Biochemist: The design is a nanobody against bacterial thioredoxin.

The target sequence is MAVIEVTDDTFQQVIDENPIVILDFWATWCGPCRAFAPVFEAASEKHADVLFGKIDTDQQQQLSRGFDIRSVPTLMVLRDKIMVVRESGALPASSLEKVIEHVRGLDMDKIRAELEARDKASTPA

The starting nanobody is QLQLVESGGGLVQAGGSMRLSCAASRNIRDYEVGWHRQAPGKQRELVAKIDSGSTYYADSVKGRFTISRDNTKNTVYLQMNSLKVEDTAVYYCAAGSEDDAAAYWGQGTQVTVSS

A model of the two together, with the target as the first chain:
């Protein structure tokens, strides 16, 4: 599956329609981002069950600010609309593969239960 | 990770001067540091950059802006002279190095130039 562009306007639909979404937050001025792009693209061809998206942090201000992105590249993986991975910096292909396999192995019922327990323990403002 | 904090912004009249500071959480001697700006509705643009041996300035600021570095304070400065209304923007400090797998930026500091 090819890497798609994800924007402030399309983000919600992307996570609604795809069980596993992996995002590369990047910027054109970022050297490590350019080095990471071919690694990310190659992985997208090997994992058809995962949606690979790129987010241009200079253009997508709502996403960048909403996720408090302060470094690029930032890799983020959402499974079932839950952020399960956030990593800063370019990864080698072997590390990216390990991240994807880790996400596939997650027990999402357990994660949802833990998040529910945490939310009940805190007082929303 | 490297944290960057911009400061020194505010309101200034056209023709005035202002100095921005970018404080780093650790030594940035070997980092390339740039100042970028983003005006409302525009893309972020590089205005000045400093590395170990050279400086760069965008044509729109050349002769008016000066970037400098104080490695003893882990701080990079942008001196802005002869300010124009067109210089109104949020200014961001960004830093990168060949030896770091990431590049970083701060929250930004607002500069508003009134006529």
């Amino acid at each position: 599956m090819a890497v798609i562009e994800v924007t402030d306007d399309t983000f919600q639909q992307v996570i609604d329609e795809n069980p596993i979404v992996i995002l590369d937050f990047w910027a054109t001025w970022c050297g490590p981002c350019r080095a990471f792009a071919p690694v990310f693209e190659a992985a997208s061809e090997k994992h058809a069950d995962v949606l690979f998206g790129k987010i241009d942090t200079d253009q997508q201000q709502q996403l960048s600010r909403g996720f408090d992105i302060r470094s690029v590249p930032t890799l983020m993986v959402l499974r079932d609309k839950i952020m399960v991975v956030r990593e800063s910096g370019a990864l080698p292909a072997s590390s990216l593969e390990k991240v994807i396999e880790h996400v596939r192995g997650l027990d999402m019922d357990k994660i949802r239960a833990e998040l529910e327990a945490r939310d009940k323990a805190s007082t929303p403002a | 990770q490297l944290q960057l904090v911009e400061s020194g912004g505010g309101l200034v009249q056209a023709g005035g001067s202002m100095r921005l500071s970018c404080a780093a959480s650790r030594n940035i001697r070997d980092y390339e540091v740039g100042w970028h700006r983003q005006a409302p509705g525009k893309q972020r643009e590089l205005v000045a950059k400093i590395d170990s041996g050279s400086t760069y300035y965008a044509d729109s600021v050349k002769g008016r802006f000066t970037i400098s570095r104080d490695n003893t304070k882990n701080t990079v400065y942008l001196q802005m002279n002869s300010l124009k209304v067109e210089d109104t923007a949020v200014y961001y400090c960004a830093a990168g190095s060949e030896d770091d797998a990431a590049a970083y930026w701060g929250q930004g500091t607002q500069v508003t130039v009134s006529s």

How does one sit on the other?

Structural biologist: All the structures and binding effects here are computed, with none measured. Numbering is sequential along each chain and follows no antibody scheme.

The nanobody lays the end of its CDR3 loop and the adjoining framework along the target's loops. Binder Ala101, Ala103 and Trp105 form backbone-to-backbone hydrogen bonds with target Ala90, Val72 and Arg70, respectively. Target Trp29 meets binder His36, Ala94, Ala103 and Trp105, while binder Tyr104 rests on target Ser71. Elsewhere in the framework, Arg44 forms a salt bridge with target Asp58, and Gln38 and Tyr92 hydrogen-bond to target Gln61 and Arg65.

Biochemist: What does the substitution Y104G do in CDR3?

Structural biologist: Predicted binding is far weaker. Tyrosine lies against target Ser71, whereas the glycine variant has no reliable placement on the target. Losing the ring and loosening the backbone between two hydrogen-bonded neighbours could both contribute.

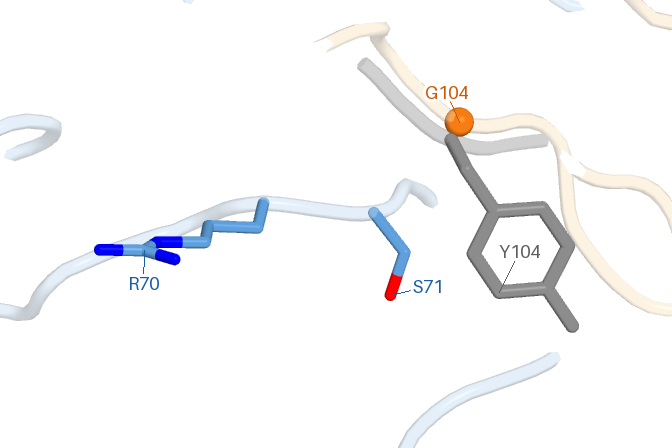
Y104G beside target Arg70 and Ser71, with the old side chain in gray, the new residue in orange and the target in blue. Here and below, any dashes link polar atoms that lie close in one sampled model; some don't hold up in repeat predictions, and the text doesn't count them.

Biochemist: And E98D, earlier in the same loop?

Structural biologist: It is predicted to be harmless, with no clear gain. Aspartate keeps the negative charge on a shorter side chain, and neither residue has a lasting contact with the target. The starting design remains the template, the best design so far, on which each variant is built.

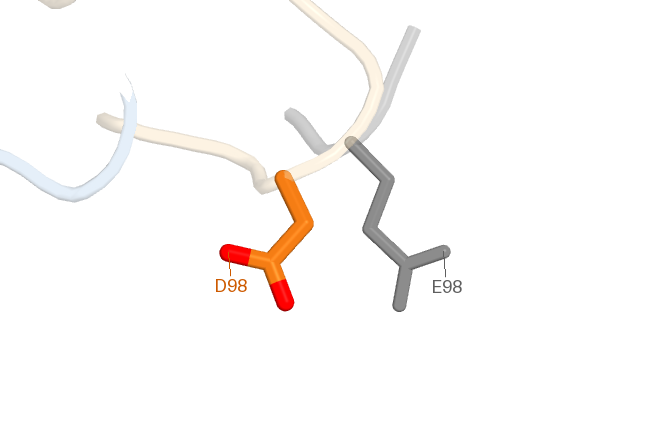
E98D, with no target residue near enough to draw.

Biochemist: How does A102I fare?

Structural biologist: This variant is much less likely to bind, by the model. Binder Ala102 only grazes target Pro32, Ser71, Val72, Pro73, Ser88 and Gly89. With isoleucine, no convincing complex emerges, so I can only infer that the larger side chain crowds that space.

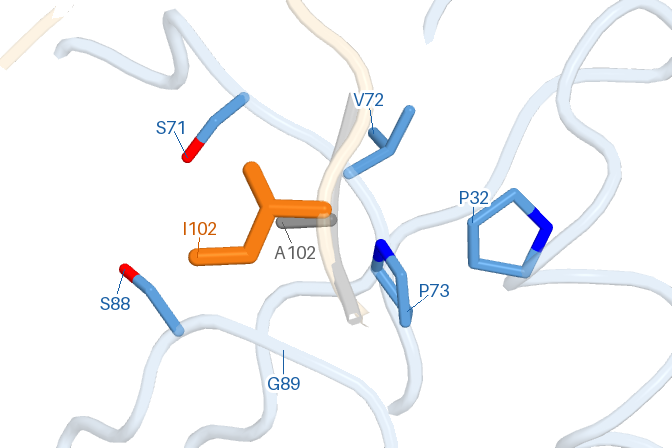
A102I among target Pro32, Ser71, Val72, Pro73, Ser88 and Gly89.

Biochemist: What about a positive charge, with Y104R?

Structural biologist: The predicted effect is negative. The tyrosine ring that meets target Ser71 is gone, and the nanobody's position becomes uncertain. A flexible, charged chain may be a poor replacement for a flat ring, particularly near the positive charge of target Arg70.

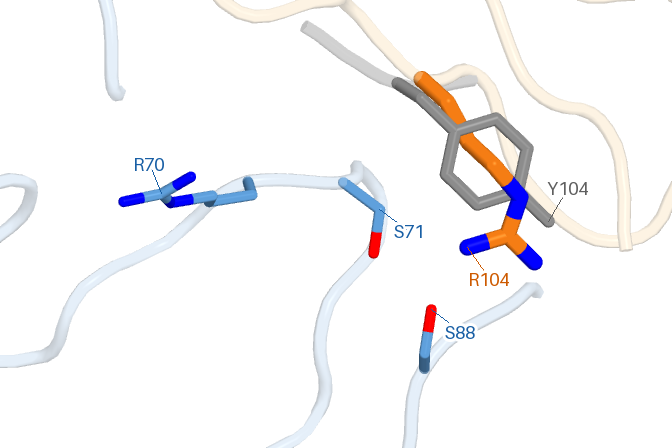
Y104R with target Arg70, Ser71 and Ser88.

Biochemist: What happens with A101M?

Structural biologist: It is predicted to be harmful. Binder Ala101 sits against target Gly89 and bonds to the backbone of Ala90, but methionine yields no dependable arrangement. Its longer hydrophobic side chain may interfere with that close approach.

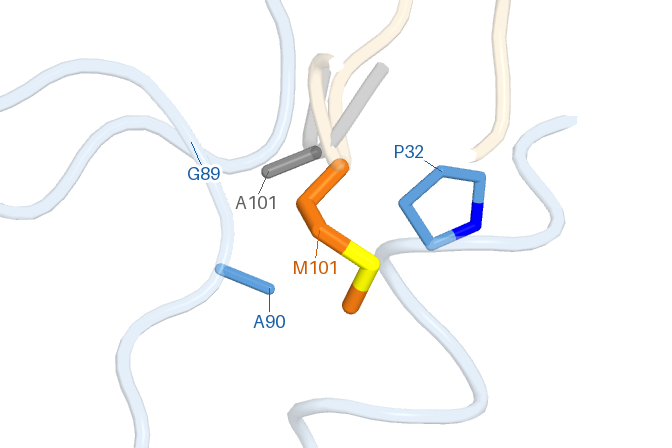
A101M near target Pro32, Gly89 and Ala90.

Biochemist: And an aromatic residue there, A101W?

Structural biologist: Predicted binding is much weaker. The complex is too uncertain to say what becomes of the contacts with target Gly89 and Ala90. Tryptophan's rigid double ring is plausibly hard to accommodate where two backbones meet.

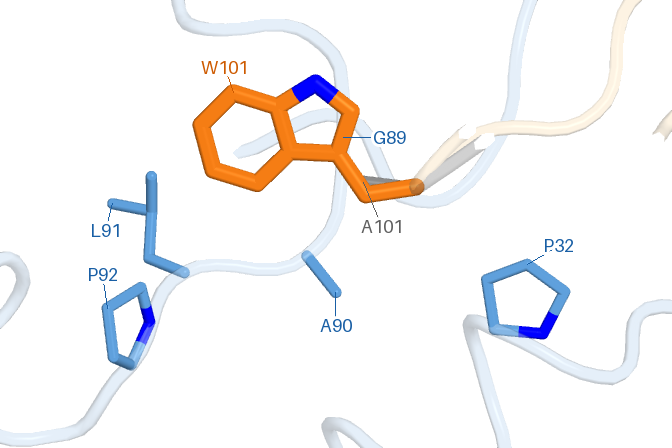
A101W with target Pro32, Gly89, Ala90, Leu91 and Pro92.

Biochemist: How does A101F compare with the template?

Structural biologist: It is far less likely to bind, by the model. Alanine's fit against target Gly89 and Ala90 again gives way to an unsettled complex. Together with methionine and tryptophan, this suggests that bulky hydrophobic groups suit the position poorly.

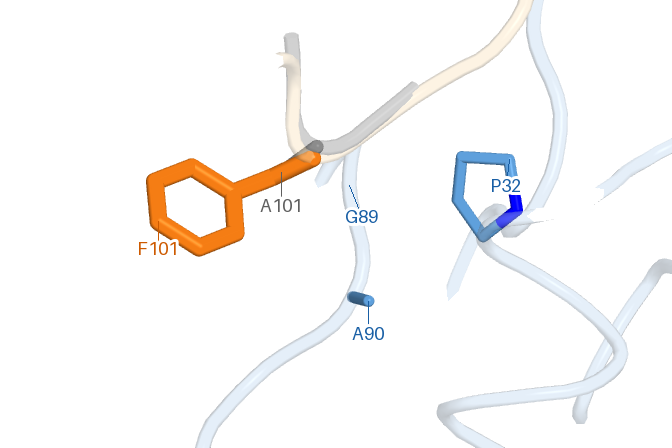
A101F beside target Pro32, Gly89 and Ala90.

Biochemist: What does removing a hydroxyl with Y104F do?

Structural biologist: Predicted binding is essentially unchanged. Phenylalanine rests on target Ser71 just as tyrosine does, which suggests that the ring matters and the hydroxyl is dispensable. The template keeps Tyr104.

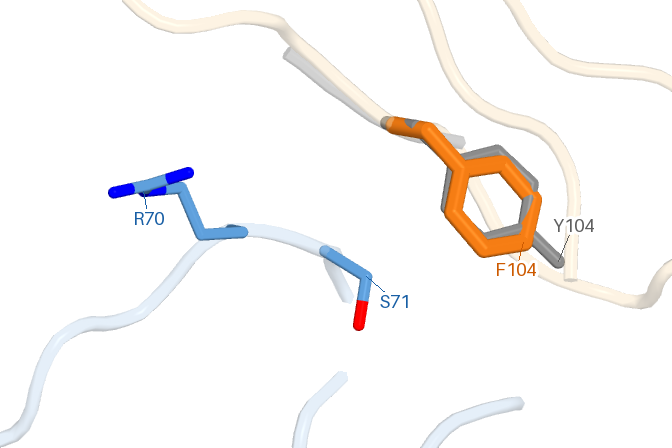
Y104F with target Arg70 and Ser71.

Biochemist: And removing a methyl group with A103G?

Structural biologist: The predicted effect is strongly negative. Binder Ala103 touches target Trp29 and bonds to the backbone of target Val72, while the glycine variant cannot be placed with any certainty. Glycine could in principle make the same bond, so the lost hydrophobic contact or the added flexibility is the likelier cause.

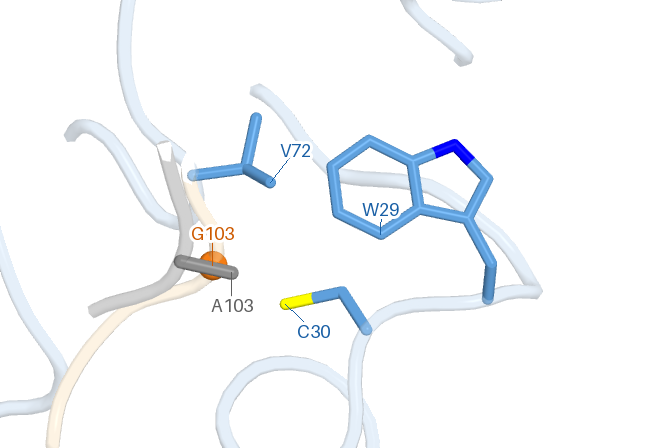
A103G with target Trp29, Cys30 and Val72.

Biochemist: What about A94W, at the base of CDR3?

Structural biologist: It is predicted to be helpful, and this variant becomes the template. Oddly, alanine touches target Trp29, while the new tryptophan has no consistent target contact. Elsewhere, binder Arg44 gains contact with target Trp29, and binder Trp105 with target Ser71. Binder Gln38 loses its hydrogen bond to target Gln61, and binder Ala101 its contact with target Gly89. The tryptophan may act indirectly by adjusting how the nanobody sits, but the contacts alone don't explain the gain.

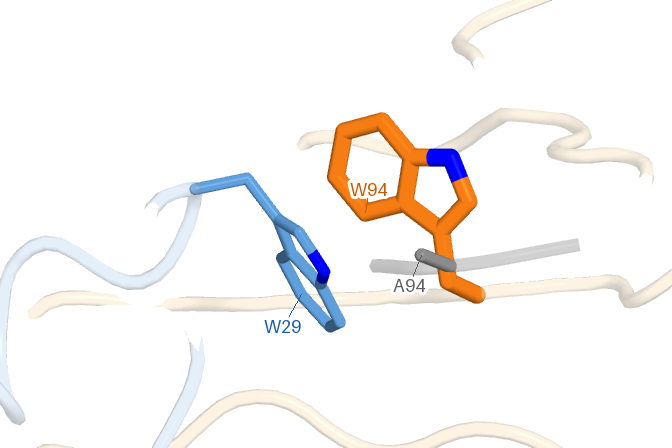
A94W near target Trp29.

Biochemist: With Trp94 in the template, what does Y104V do?

Structural biologist: Predicted binding is far weaker. Where tyrosine lies against target Ser71, valine only brushes Arg70 and Ser71. Other contacts drift toward the starting arrangement: binder Gln38, Trp94 and Ala101 engage target Gln61, Trp29 and Gly89, respectively, and binder Arg44 leaves Trp29. These shifts evidently don't compensate, and a small hydrophobic group seems unable to stand in for the ring.

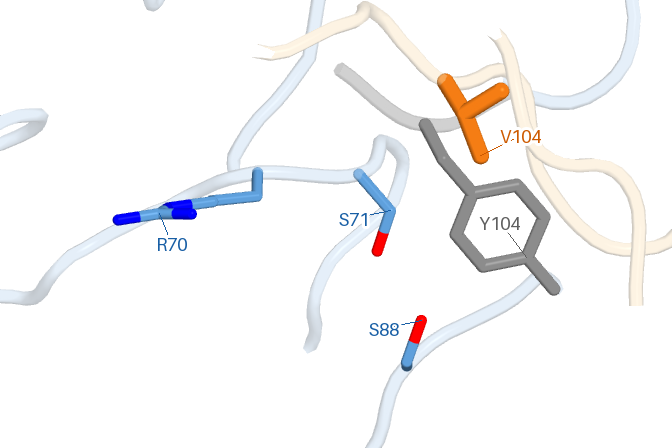
Y104V with target Arg70, Ser71 and Ser88.

Biochemist: How about a polar side chain, with A101Q?

Structural biologist: The predicted effect is neutral, and the template keeps alanine. Both residues touch target Ala90 and bond to its backbone, though binder Arg44 loses its contact with target Trp29 in the variant. Glutamine is about as long as methionine, so length alone is unlikely to explain the earlier losses here. Its amide may sit more comfortably in water, but the template now carries Trp94, which clouds the comparison.

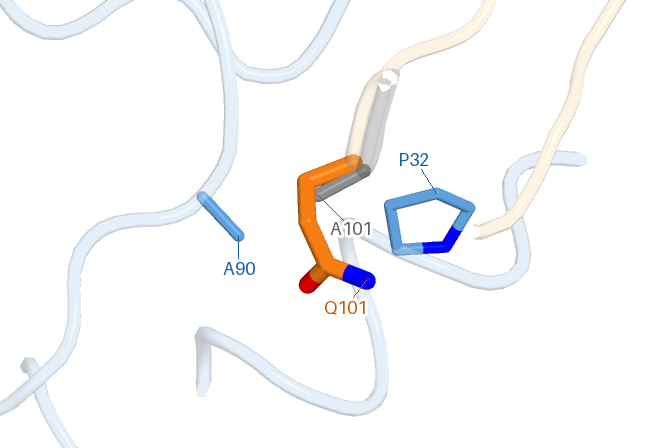
A101Q beside target Pro32 and Ala90.

Biochemist: What happens one residue earlier, with D100T?

Structural biologist: That variant is less likely to bind, by the model. Aspartate skims target Gly89, threonine skims target Pro32 instead, and binder Trp94 picks up a contact with target Trp29. These small changes don't account for the loss. The aspartate's charge, or its influence on the loop's shape, may matter.

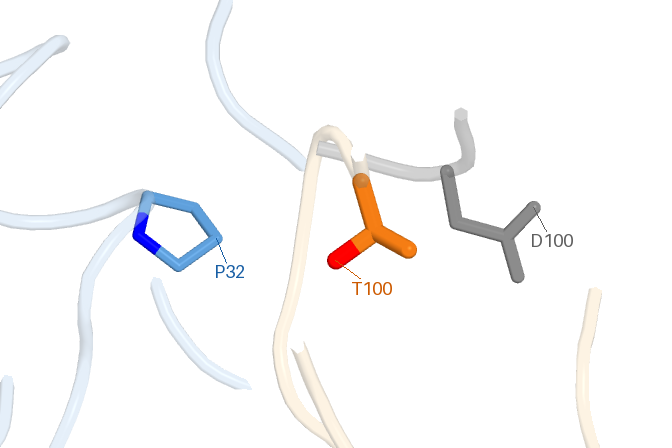
D100T near target Pro32.

Biochemist: How does A103V fare?

Structural biologist: Predicted binding is much stronger. Valine keeps alanine's contact with target Trp29 and its backbone bond to Val72, and also reaches target Pro32. Its two extra methyl groups probably fill hydrophobic space between the tryptophan and proline rings, and branching near the backbone favors an extended shape suited to that bond. The template now carries Trp94 and Val103.

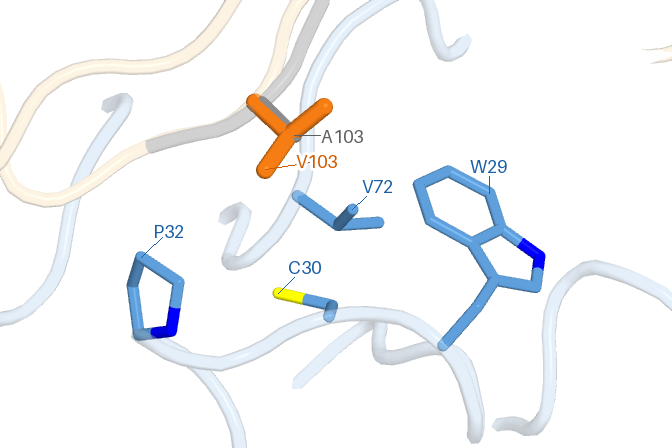
A103V among target Trp29, Cys30, Pro32 and Val72.

Biochemist: And next door, A102L?

Structural biologist: It is predicted to be very harmful. Alanine makes only glancing contacts, whereas leucine presses against target Ser71, Val72, Pro73, Ser88 and Gly89. More contact need not mean a better fit: leucine may overfill the space and strain the backbone pairing on either side.

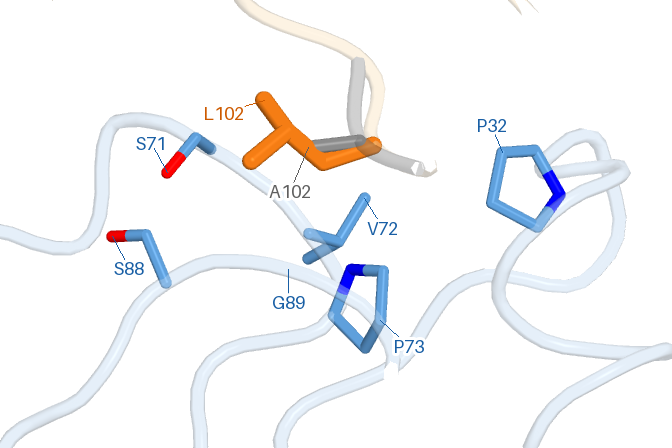
A102L with target Pro32, Ser71, Val72, Pro73, Ser88 and Gly89.

Biochemist: What does A102V do at the same position?

Structural biologist: Predicted binding stays about the same. Valine turns alanine's light touches on target Ser88 and Gly89 into firmer contacts, with no clear benefit. It is one carbon smaller than leucine and isoleucine, which points to a size limit, although isoleucine was placed in an earlier template. Ala102 stays.

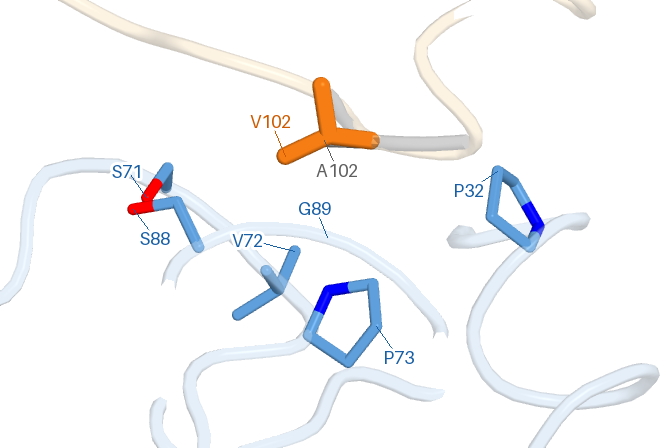
A102V among target Pro32, Ser71, Val72, Pro73, Ser88 and Gly89.

Biochemist: What about V103L?

Structural biologist: The predicted effect is negative, so the template retains valine. Leucine preserves the contact with target Trp29 and the backbone bond to Val72, but trades target Pro32 for Cys30. Branching one carbon farther out seems to match this surface less well.

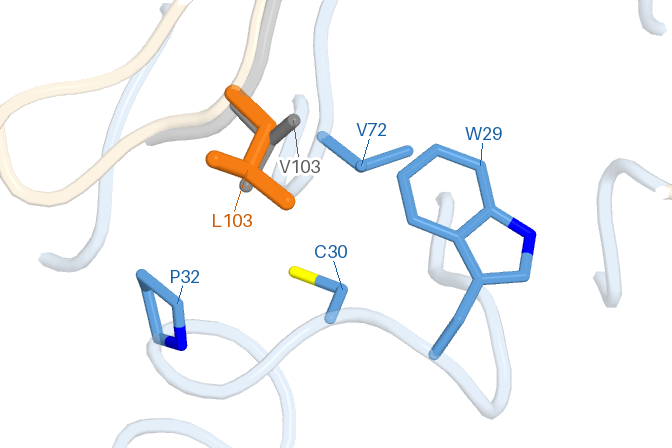
V103L with target Trp29, Cys30, Pro32 and Val72.

Biochemist: And G96M, earlier in CDR3?

Structural biologist: This variant is more likely to bind, by the model, and becomes the template. Glycine has no persistent target contact, while methionine reaches target Pro32. Its flexible, nonpolar chain plausibly covers more of the proline ring, extending the hydrophobic patch beside binder Val103.

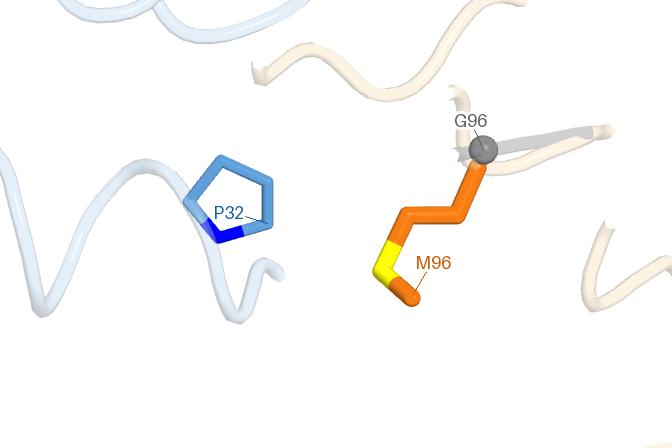
G96M beside target Pro32.

Biochemist: Which design is best overall?

Structural biologist: The one combining A94W, G96M and A103V. Its predicted binding is far stronger than the starting design's, and its interface is modelled with confidence.

Its sequence is QLQLVESGGGLVQAGGSMRLSCAASRNIRDYEVGWHRQAPGKQRELVAKIDSGSTYYADSVKGRFTISRDNTKNTVYLQMNSLKVEDTAVYYCWAMSEDDAAVYWGQGTQVTVSS

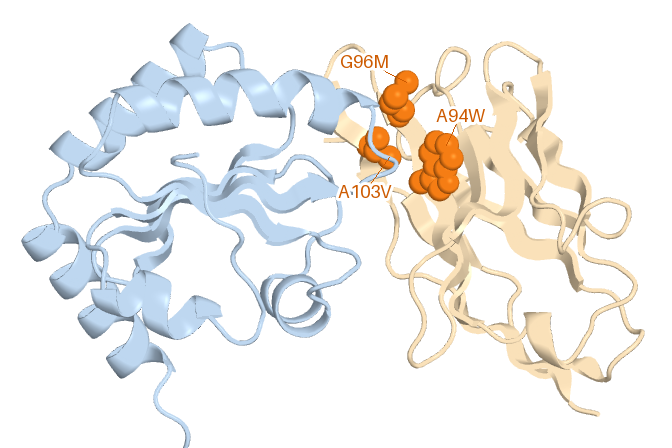
The final complex, with the target in pale blue, the binder in pale orange and the side chains from A94W, G96M and A103V as orange spheres.

Biochemist: So what does this target want from a binder?

Structural biologist: The predictions favor backbone pairing supported by closely fitted hydrophobic side chains. Binder Ala101, Val103 and Trp105 bond to the backbones of target Ala90, Val72 and Arg70. Valine is the best residue tried at 103, covering target Trp29, Cys30 and Pro32 in the final design, and methionine at 96 adds to the coverage of Pro32. Position 104 prefers an aromatic ring against target Ser71, and tryptophan at 94 helps for reasons that remain unclear.

In the framework, Trp105 spans target Trp29 and Ile69 through Val72, while His36 and Arg44 also meet Trp29. Binder Arg44 keeps its salt bridge to target Asp58, and binder Gln1 hydrogen-bonds to target Ser88. No variant probes those framework positions.

The predictions disfavor bulky hydrophobic residues at binder position 101, side chains larger than valine at 102, glycine or leucine at 103, loss of the ring at 104, and threonine in place of Asp100.